Student: The target is a type II toxin-antitoxin system HicA family toxin from Actinomycetes: MPNFPACRGRELLAAVKRLGYTVTRQSGSHRTMEAPGRPRLLFSFHDNAEVPPGLVRKVLVRDIGLDVDTALDILKG

The starting nanobody, numbered sequentially, is: EVQLVESGGGLVQPGGSLRLSCAASGRTSSIIVMGWFRQAPGQEREFVALIIVRSGTTDYSDSAKGRFTISRDNAKNTVYLQMNSLKPEDTGVYFCAAYARGRKGYDYWGQGTQVTVSS

Modelled complex:
């Protein structure tokens, strides 16, 4: 099982943006993110919040649908 | 100060193939992701495929999977999109885009190349 890192909300946000997502709506820490051609994403993390490894994996692999290797690579920036 | 120039678009029959090219110049060492997006008239520009420059790993939209392949030249300044089994719904302007280190979005875009799939 590949180890996903924990990261800050802003780091996960940047990774998601590298996949082509943009913020289309924001209310507080809740961001609706869209990339036509990809599933809509609800991003609920403050920029400085720590996102634990399991949740980083859930967002990138389960919700967005990336292969694990691709998910790890896009996080590195 | 990255410039992207697409080429390879054209008119093709359904079931046909095209290979798009995107030549990057300027400060290319800052590029971390390159991708292809497309836009049909009256529609939003949509993601097609991307390649992560450092590792060569790729990702595709659902509509592109199994038919399109993104690849990168060993010289690392040119990205290709091989499009097979083309359908009329693939018609649109195809844009090459680059995501540079430290940026907050895809800031570099080519002018686009037209792909028309019609009998």
């Amino acid at each position: 099982m590949p180890n996903f890192p924990a990261c800050r909300g802003r780091e996960l946000l940047a990774a998601v943006k590298r996949l082509g997502y943009t913020v289309t709506r924001q209310s507080g820490s809740h961001r609706t993110m869209e990339a036509p051609g990809r599933p809509r994403l609800l991003f609920s993390f403050h920029d400085n919040a720590e996102v634990p490894p399991g949740l980083v994996r859930k967002v990138l692999v389960r919700d967005i649908g990336l292969d694990v290797d691709t998910a790890l690579d896009i996080l590195k920036g | 100060e990255v410039q992207l120039v697409e080429s390879g678009g054209g008119l093709v029959q359904p079931g046909g193939s095209l290979r798009l090219s995107c030549a990057a110049s300027g400060r290319t060492s800052s590029i971390i992701v390159m991708g292809w997006f497309r836009q049909a008239p009256g529609q939003e520009r949509e993601f097609v495929a991307l390649i992560i420059v450092r590792s060569g790993t790729t990702d595709y939209s659902d509509s592109a999977k199994g038919r399109f392949t993104i690849s990168r030249d060993n010289a690392k300044n040119t990205v290709y999109l091989q499009m097979n089994s083309l359908k009329p719904e693939d018609t649109g302007v195809y844009f090459c885009a680059a995501y540079a280190r430290g940026r907050k979005g895809y800031d570099y875009w080519g002018q686009g190349t037209q792909v028309t799939v019609s009998s």

Tutor: All structures and binding effects here are computed rather than measured, and they may be mistaken.

Student: The first trial is V33F+K104G. The binder's Val33 in CDR1 grazes target Arg18 and Ile74, and its Lys104 in CDR3 grazes target Lys17. Is the predicted effect on affinity positive, negative or null?

Tutor: Strongly negative. No reliable pose emerges, so the starting design remains the reference, our best so far. Phenylalanine may be too bulky at 33, though neither substitution is tested alone.

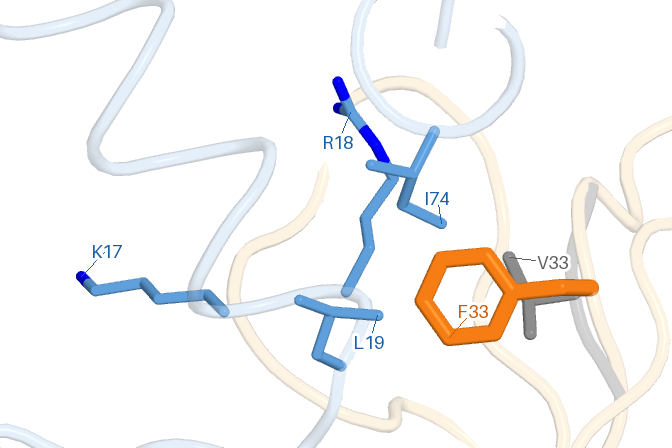
V33F laid onto the reference pose near target Arg18 and Ile74, with the old side chain gray, the new one orange and target residues blue. These views use one predicted model apiece and draw its polar contacts as dashes; the description keeps to bonds found in a majority of the models.

Student: In S55H+D59E+Y99T, the binder's CDR2 residue Ser55 hydrogen-bonds to target Asp73, Asp59 forms a salt bridge with target Arg38 and touches Leu66, and Tyr99 in CDR3 rests on target Lys17 and Arg18. Is predicted binding preserved?

Tutor: No, it's greatly reduced, and the binder cannot be placed with confidence. Glutamate keeps the charge but may overreach, while threonine lacks tyrosine's broad ring.

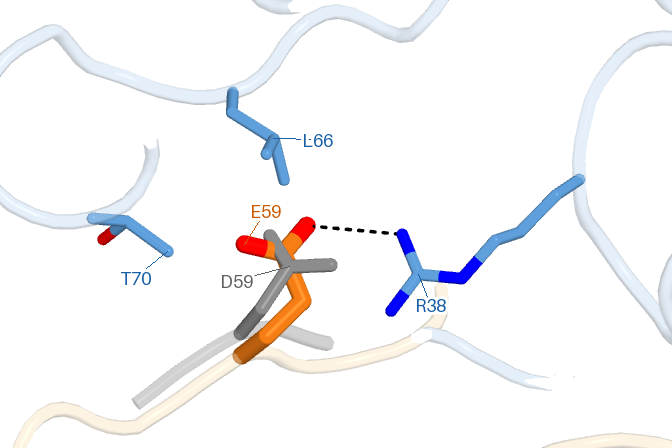
D59E beside target Arg38, Leu66 and Thr70.

Student: The binder's Ser55 and Thr57 both hydrogen-bond to target Asp73. Would swapping the reference for S55Y+T57S improve our hit?

Tutor: Yes, a predicted improvement, and it becomes the reference. Tyr55 lies against target Asp73 and Lys76, while Ser57 keeps the hydrogen bond and sits against Thr70 and Asp73. The pair probably helps by covering more of this helix while retaining a polar anchor.

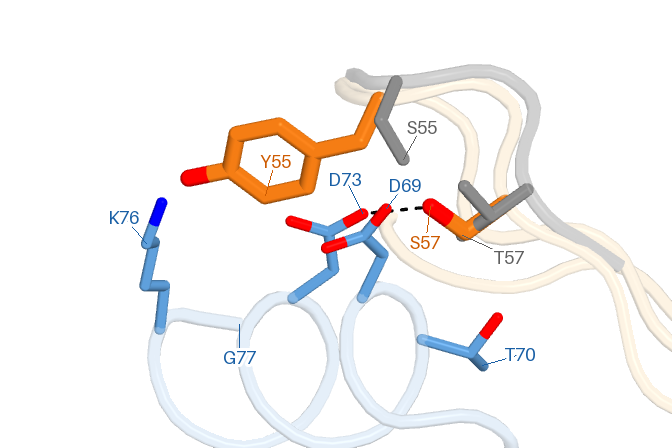
S55Y and T57S near target Thr70, Asp73 and Lys76.

Student: V33I+Y55S alters the binder's Val33, now against target Arg18, and the tyrosine on target Asp73 and Lys76. Which way does modelled affinity move?

Tutor: Sharply down. Ile33 adds contact with target Ile74 and Ser55 regains its hydrogen bond to Asp73, but Ser57 stops packing against that aspartate. Losing the ring's coverage may outweigh the gains, although isoleucine could also contribute to the drop.

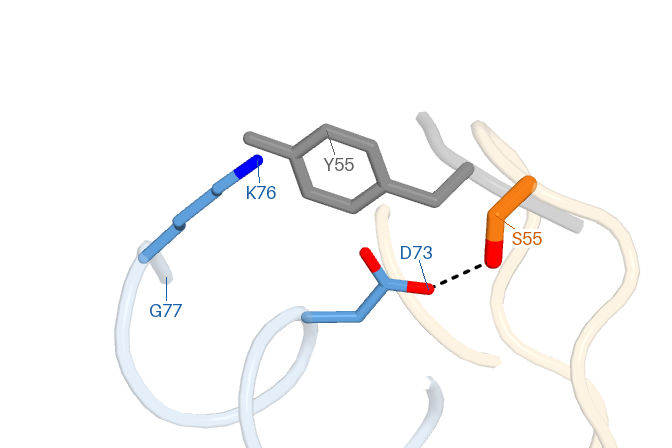
Y55S near target Asp73, Lys76 and Gly77.

Student: Y55W+S57D replaces that same binder tyrosine and the serine bonded to target Asp73. Is binding expected to hold?

Tutor: No, it falls steeply, with no dependable pose. Asp57 would put a negative charge beside target Asp73, so repulsion is plausible. That leaves tryptophan's own effect unclear.

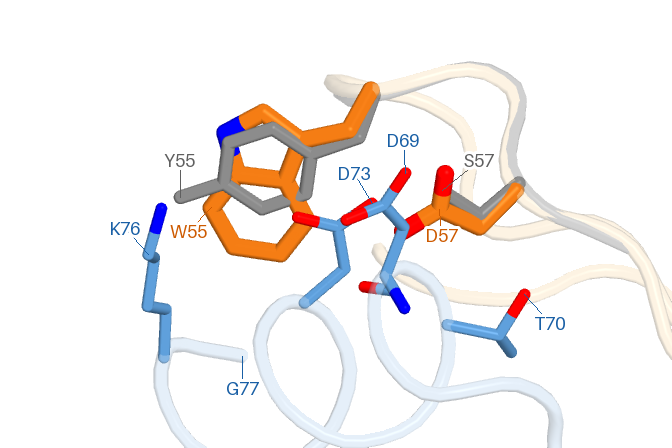
Y55W and S57D laid onto the reference pose near target Asp69, Asp73 and Lys76.

Student: Would Y99F+K104G give us a better hit? The binder's Tyr99 rests on target Lys17 and Arg18, and its Lys104 only brushes Lys17.

Tutor: No, it's predicted to be a lateral change, so the reference stays. Both positions keep their contacts. The hydroxyl at 99 and the side chain at 104 seem dispensable, which points toward V33F as the trouble in the first trial.

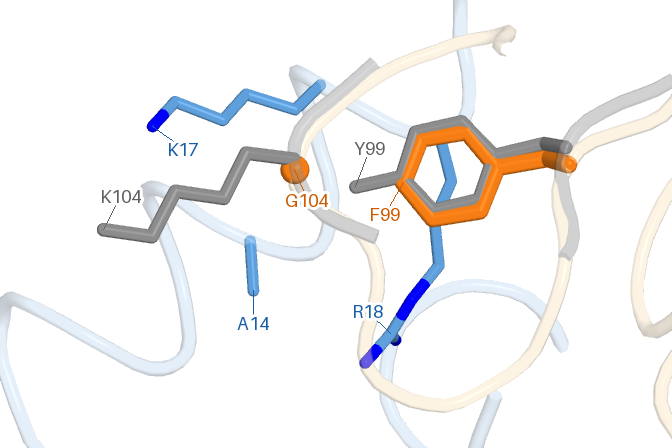
Y99F and K104G near target Lys17 and Arg18.

Student: V33T+Y55S+S57R changes the binder's valine on target Arg18, its tyrosine on Asp73 and Lys76, and its serine on Thr70 and Asp73. Is the computed effect positive, negative or null?

Tutor: Negative, by a wide margin. Thr33 hydrogen-bonds to the backbone of target Arg18, Ser55 bonds to Asp73, and Arg57 forms a salt bridge with Asp69. These attractive-looking bonds apparently cannot replace the ring's packing and the Ser57 link to Asp73.

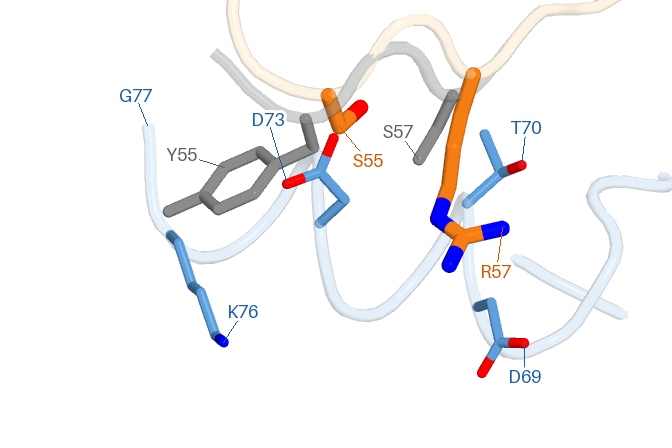
S57R and Y55S near target Asp69, Thr70 and Asp73.

Student: Does predicted binding survive V33W+S57G? The binder's Val33 meets target Arg18, and its Ser57 bonds to target Asp73.

Tutor: No, it's much reduced, and no convincing complex forms. Tryptophan probably crowds position 33, and glycine has no hydroxyl to offer the aspartate.

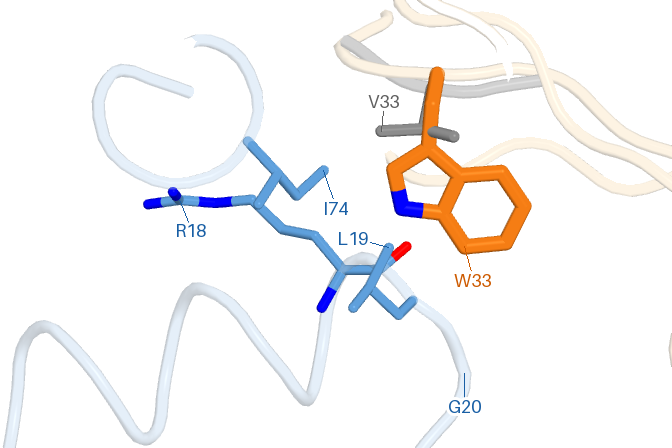
V33W laid onto the reference pose near target Arg18, Leu19 and Ile74.

Student: In L50V+A100G, the binder's Leu50 in CDR2 sits against target Leu19, while its Ala100 in CDR3 has no lasting target contact. Would this variant improve our hit?

Tutor: Yes, the prediction improves, and this is the new reference. Val50 only skims target Leu19 and Arg38, and Gly100 still makes no stable contact. The contacts don't explain the gain; the smaller residues might ease crowding or free the loop.

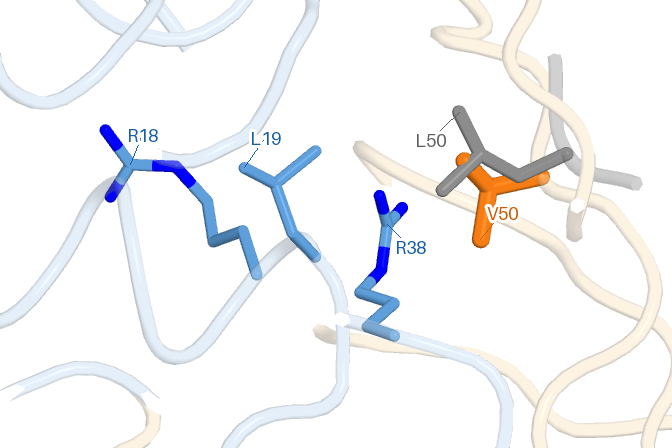
L50V near target Leu19 and Arg38.

Student: V50T+D59N+K104S changes that binder valine, the aspartate paired with target Arg38, and the lysine brushing target Lys17. What is the expected effect on affinity?

Tutor: Strongly negative, with no trustworthy pose. Asparagine cannot form the salt bridge, and threonine brings polarity next to target Leu19. Either seems a likelier cause than losing Lys104, which appeared expendable earlier.

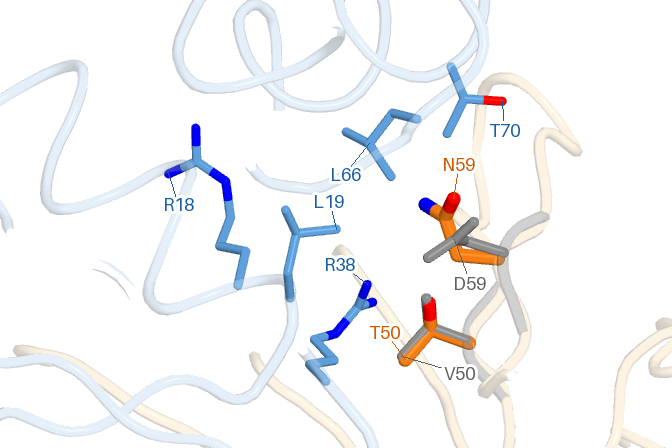
D59N and V50T laid onto the reference pose near target Leu19, Arg38 and Leu66.

Student: Is modelled binding preserved in Y55I+Y99W? The binder's Tyr55 covers target Asp73 and Lys76, and its Tyr99 covers Lys17 and Arg18.

Tutor: No, it's reduced. Ile55 reaches only target Asp73, while Trp99 adds Ala14. The binder's Phe47 and Ile52 gain contacts, but its Ile32 leaves target Arg18, its Glu44 leaves Pro36, and Phe47 loses a backbone hydrogen bond to Pro36. The larger ring may nudge the binder out of register.

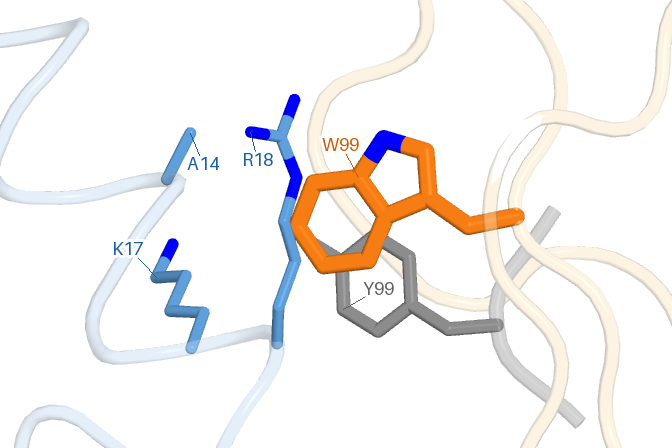
Y99W near target Ala14, Lys17 and Arg18.

Student: Would S57R+K104G+Y106D be an upgrade? The binder's Ser57 bonds to target Asp73, Lys104 brushes Lys17, and Tyr106 in CDR3 lies on target Arg18 and Gly20, hydrogen-bonding to the Arg18 backbone.

Tutor: No, a large predicted setback, leaving the pose uncertain. Arginine at 57 again accompanies a loss, perhaps because it is too long to replace serine, but the Tyr106 contacts are removed too.

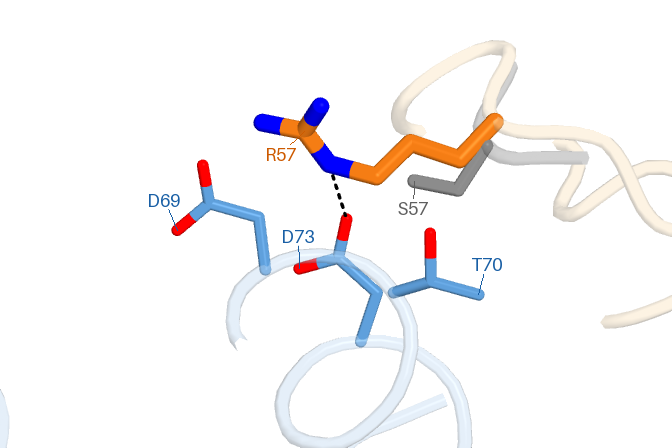
S57R near target Asp69, Thr70 and Asp73.

Student: In I32M+Y99L, the binder's Ile32 in CDR1 touches target Arg18 and Gly77, and its Tyr99 touches Lys17 and Arg18. How does computed affinity respond?

Tutor: It drops heavily, and no clear binding mode appears. Both substitutions remain hydrophobic, so shape may matter: the target's Arg18 may suit a flat ring and a branched neighbor.

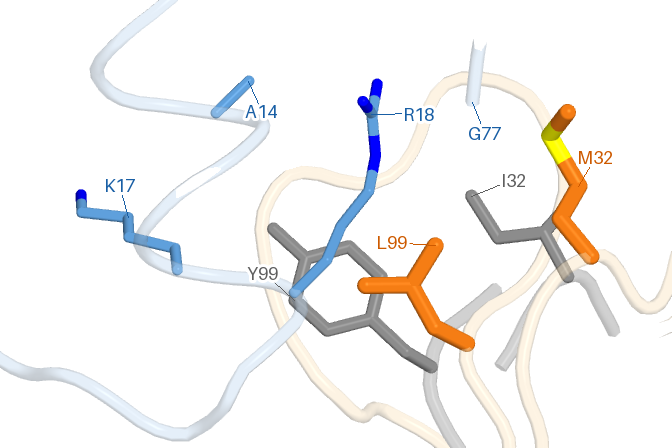
Y99L and I32M near target Lys17, Arg18 and Gly77.

Student: Y99F+Y106D+D107Q changes both binder tyrosines around target Arg18, plus Asp107 in CDR3, which has no regular target contact. Is predicted binding preserved?

Tutor: Preserved and improved, making this the reference. The pose shifts. Phe99 lies across target Arg18, Leu19 and Gly20, and Asp106 has no consistent contact. Gln107 touches target Gly20 and hydrogen-bonds to the backbones of Lys17 and Tyr21, while the binder's Arg101 gains a backbone hydrogen bond with Arg18. Binder framework residues Phe37 and Arg45 replace Glu44 and Glu46 against target Pro36. Glutamine's amide suits exposed backbone and may drive the gain, but it isn't tested alone.

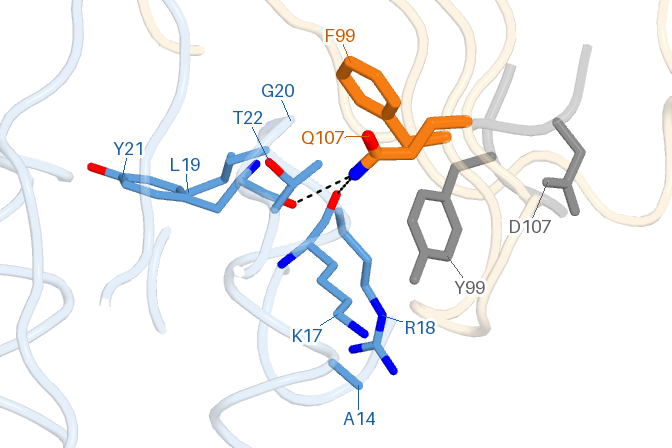
Y99F and D107Q near target Lys17, Arg18, Gly20 and Tyr21.

Student: The binder's Gly100 now grazes target Arg18, and its Gly102 grazes Ala14 and Lys17. Would G100Q+G102K improve our hit?

Tutor: No, it's a major setback in the model. Gln100 still just grazes Arg18, and Lys102 finds no stable partner. The binder's Lys104 gains a backbone hydrogen bond with target Lys17, but Arg101 loses its bond to the Lys76 backbone. The glycines may permit a loop shape that holds Arg101 in place.

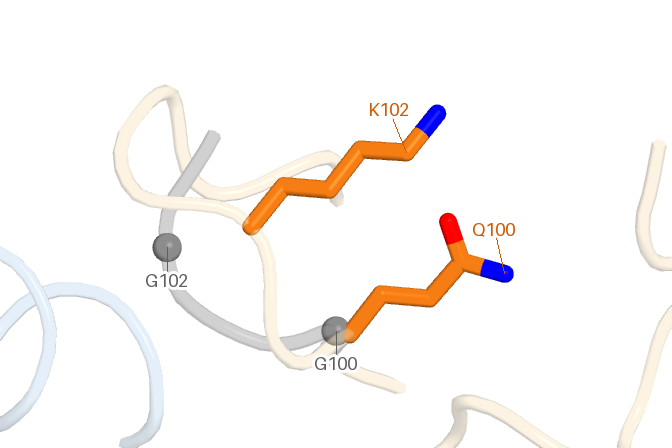
G102K and G100Q, with the reference binder laid onto the new pose.

Student: In I52F+R101L, the binder's Ile52 in CDR2 contacts target Asp73 and Ile74. Its Arg101 hydrogen-bonds with target Arg18 and Lys76, though it sits near Arg18's like charge. Is the predicted effect positive, negative or null?

Tutor: Very negative. Phe52 touches target Thr70 and Ile74 but not Asp73, and Leu101 merely skims Arg18. Removing the repulsion apparently doesn't compensate for the lost hydrogen bonds and altered packing.

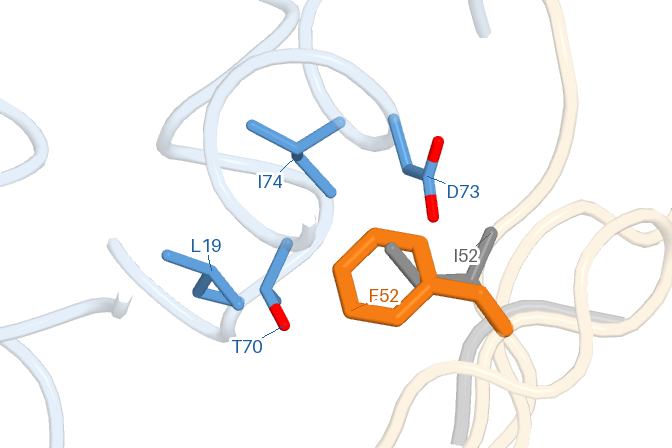
I52F near target Thr70, Asp73 and Ile74.

Student: Is binding expected to persist in V50A+G102F? The binder's Val50 lightly touches target Leu19 and Arg38, and its Gly102 lightly touches Ala14 and Lys17.

Tutor: No, it's far weaker, with no credible pose. Alanine may leave a gap, or phenylalanine may crowd the loop. Light contact need not mean spare room.

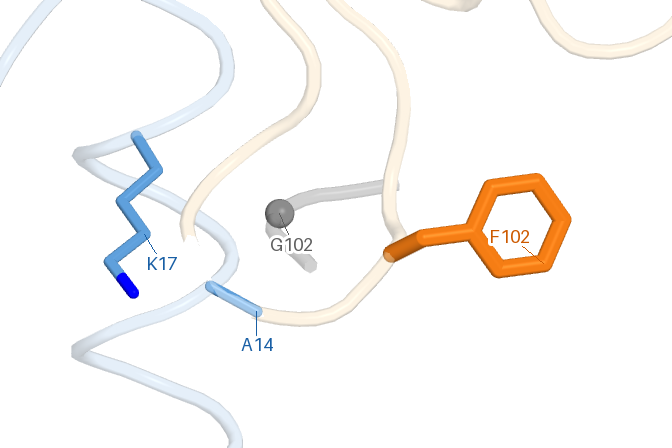
G102F laid onto the reference pose near target Ala14 and Lys17.

Student: Would V33A+I52M+R54H make a better hit? The binder's Val33 meets target Arg18, Ile52 meets Asp73 and Ile74, and Arg54 in CDR2 brushes Gly77.

Tutor: No, a severe predicted setback, and the placement is unresolved. Giving up two branched side chains may loosen the fit, though the histidine's share is unknown.

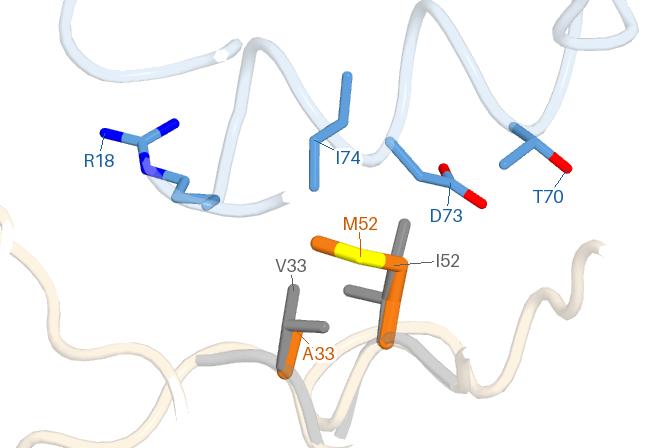
I52M and V33A laid onto the reference pose near target Arg18, Asp73 and Ile74.

Student: F99W+G102M+Q107R replaces the binder's ring on target Arg18 through Gly20, its glycine near Ala14 and Lys17, and its glutamine bonded to the Lys17 and Tyr21 backbones. What happens to modelled affinity?

Tutor: It falls a long way, and no pose is well supported. All three residues grow, probably crowding the site, and arginine adds positive charge near target Lys17.

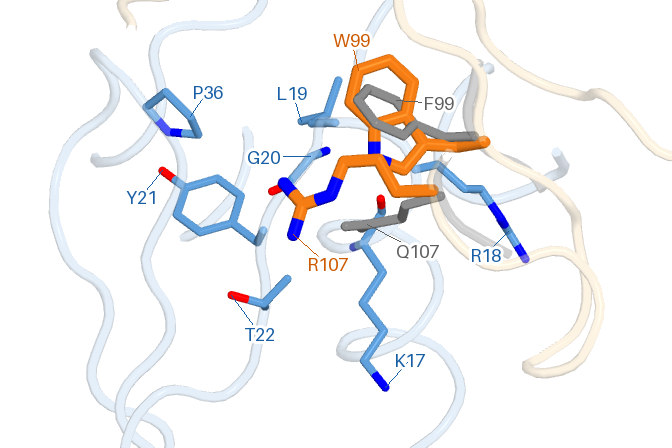
Q107R and F99W laid onto the reference pose near target Lys17, Arg18, Gly20 and Tyr21.

Student: Which design comes out best overall?

Tutor: The one carrying L50V+S55Y+T57S+Y99F+A100G+Y106D+D107Q. It is predicted to bind far better than the start, with a confidently modelled interface: EVQLVESGGGLVQPGGSLRLSCAASGRTSSIIVMGWFRQAPGQEREFVAVIIVRYGSTDYSDSAKGRFTISRDNAKNTVYLQMNSLKPEDTGVYFCAAFGRGRKGDQYWGQGTQVTVSS

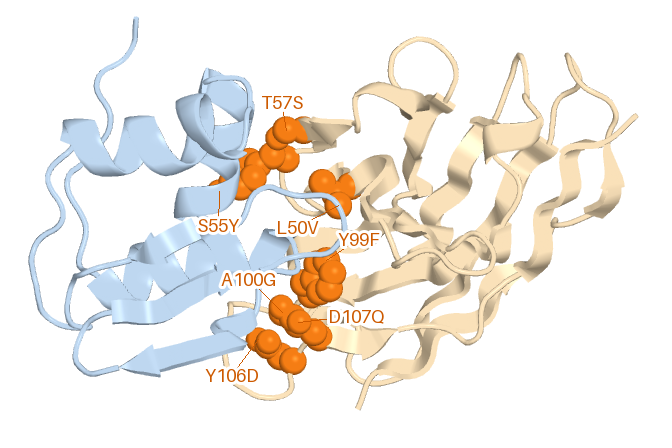
The whole final complex, with the target pale blue, the binder pale orange and side chains that differ from the start as orange spheres.

Student: So what does this target want from a binder?

Tutor: Around target Arg18 through Gly20, the predictions favor branched Ile32 and Val33 and an aromatic Phe99, with Gln107 and Arg101 supplying hydrogen bonds to the target's backbone. Along the helix from target Thr70 to Lys76, they favor Ile52, a tyrosine ring at 55 and a small hydroxyl at 57, backed by the Thr58 backbone bond to Thr70. The binder's Asp59 pairs with target Arg38, and its framework residues Phe37, Arg45 and Phe47 hold Pro36. Valine at 50 and glycines at 100 and 102 complete the preferred fit.

The predictions disfavor variants with bulk at binder positions 33 or 102, charge at 57, no ring at 55 or 99, or a replacement for Asp59. Because the substitutions always come in groups, these are inferred preferences rather than isolated effects.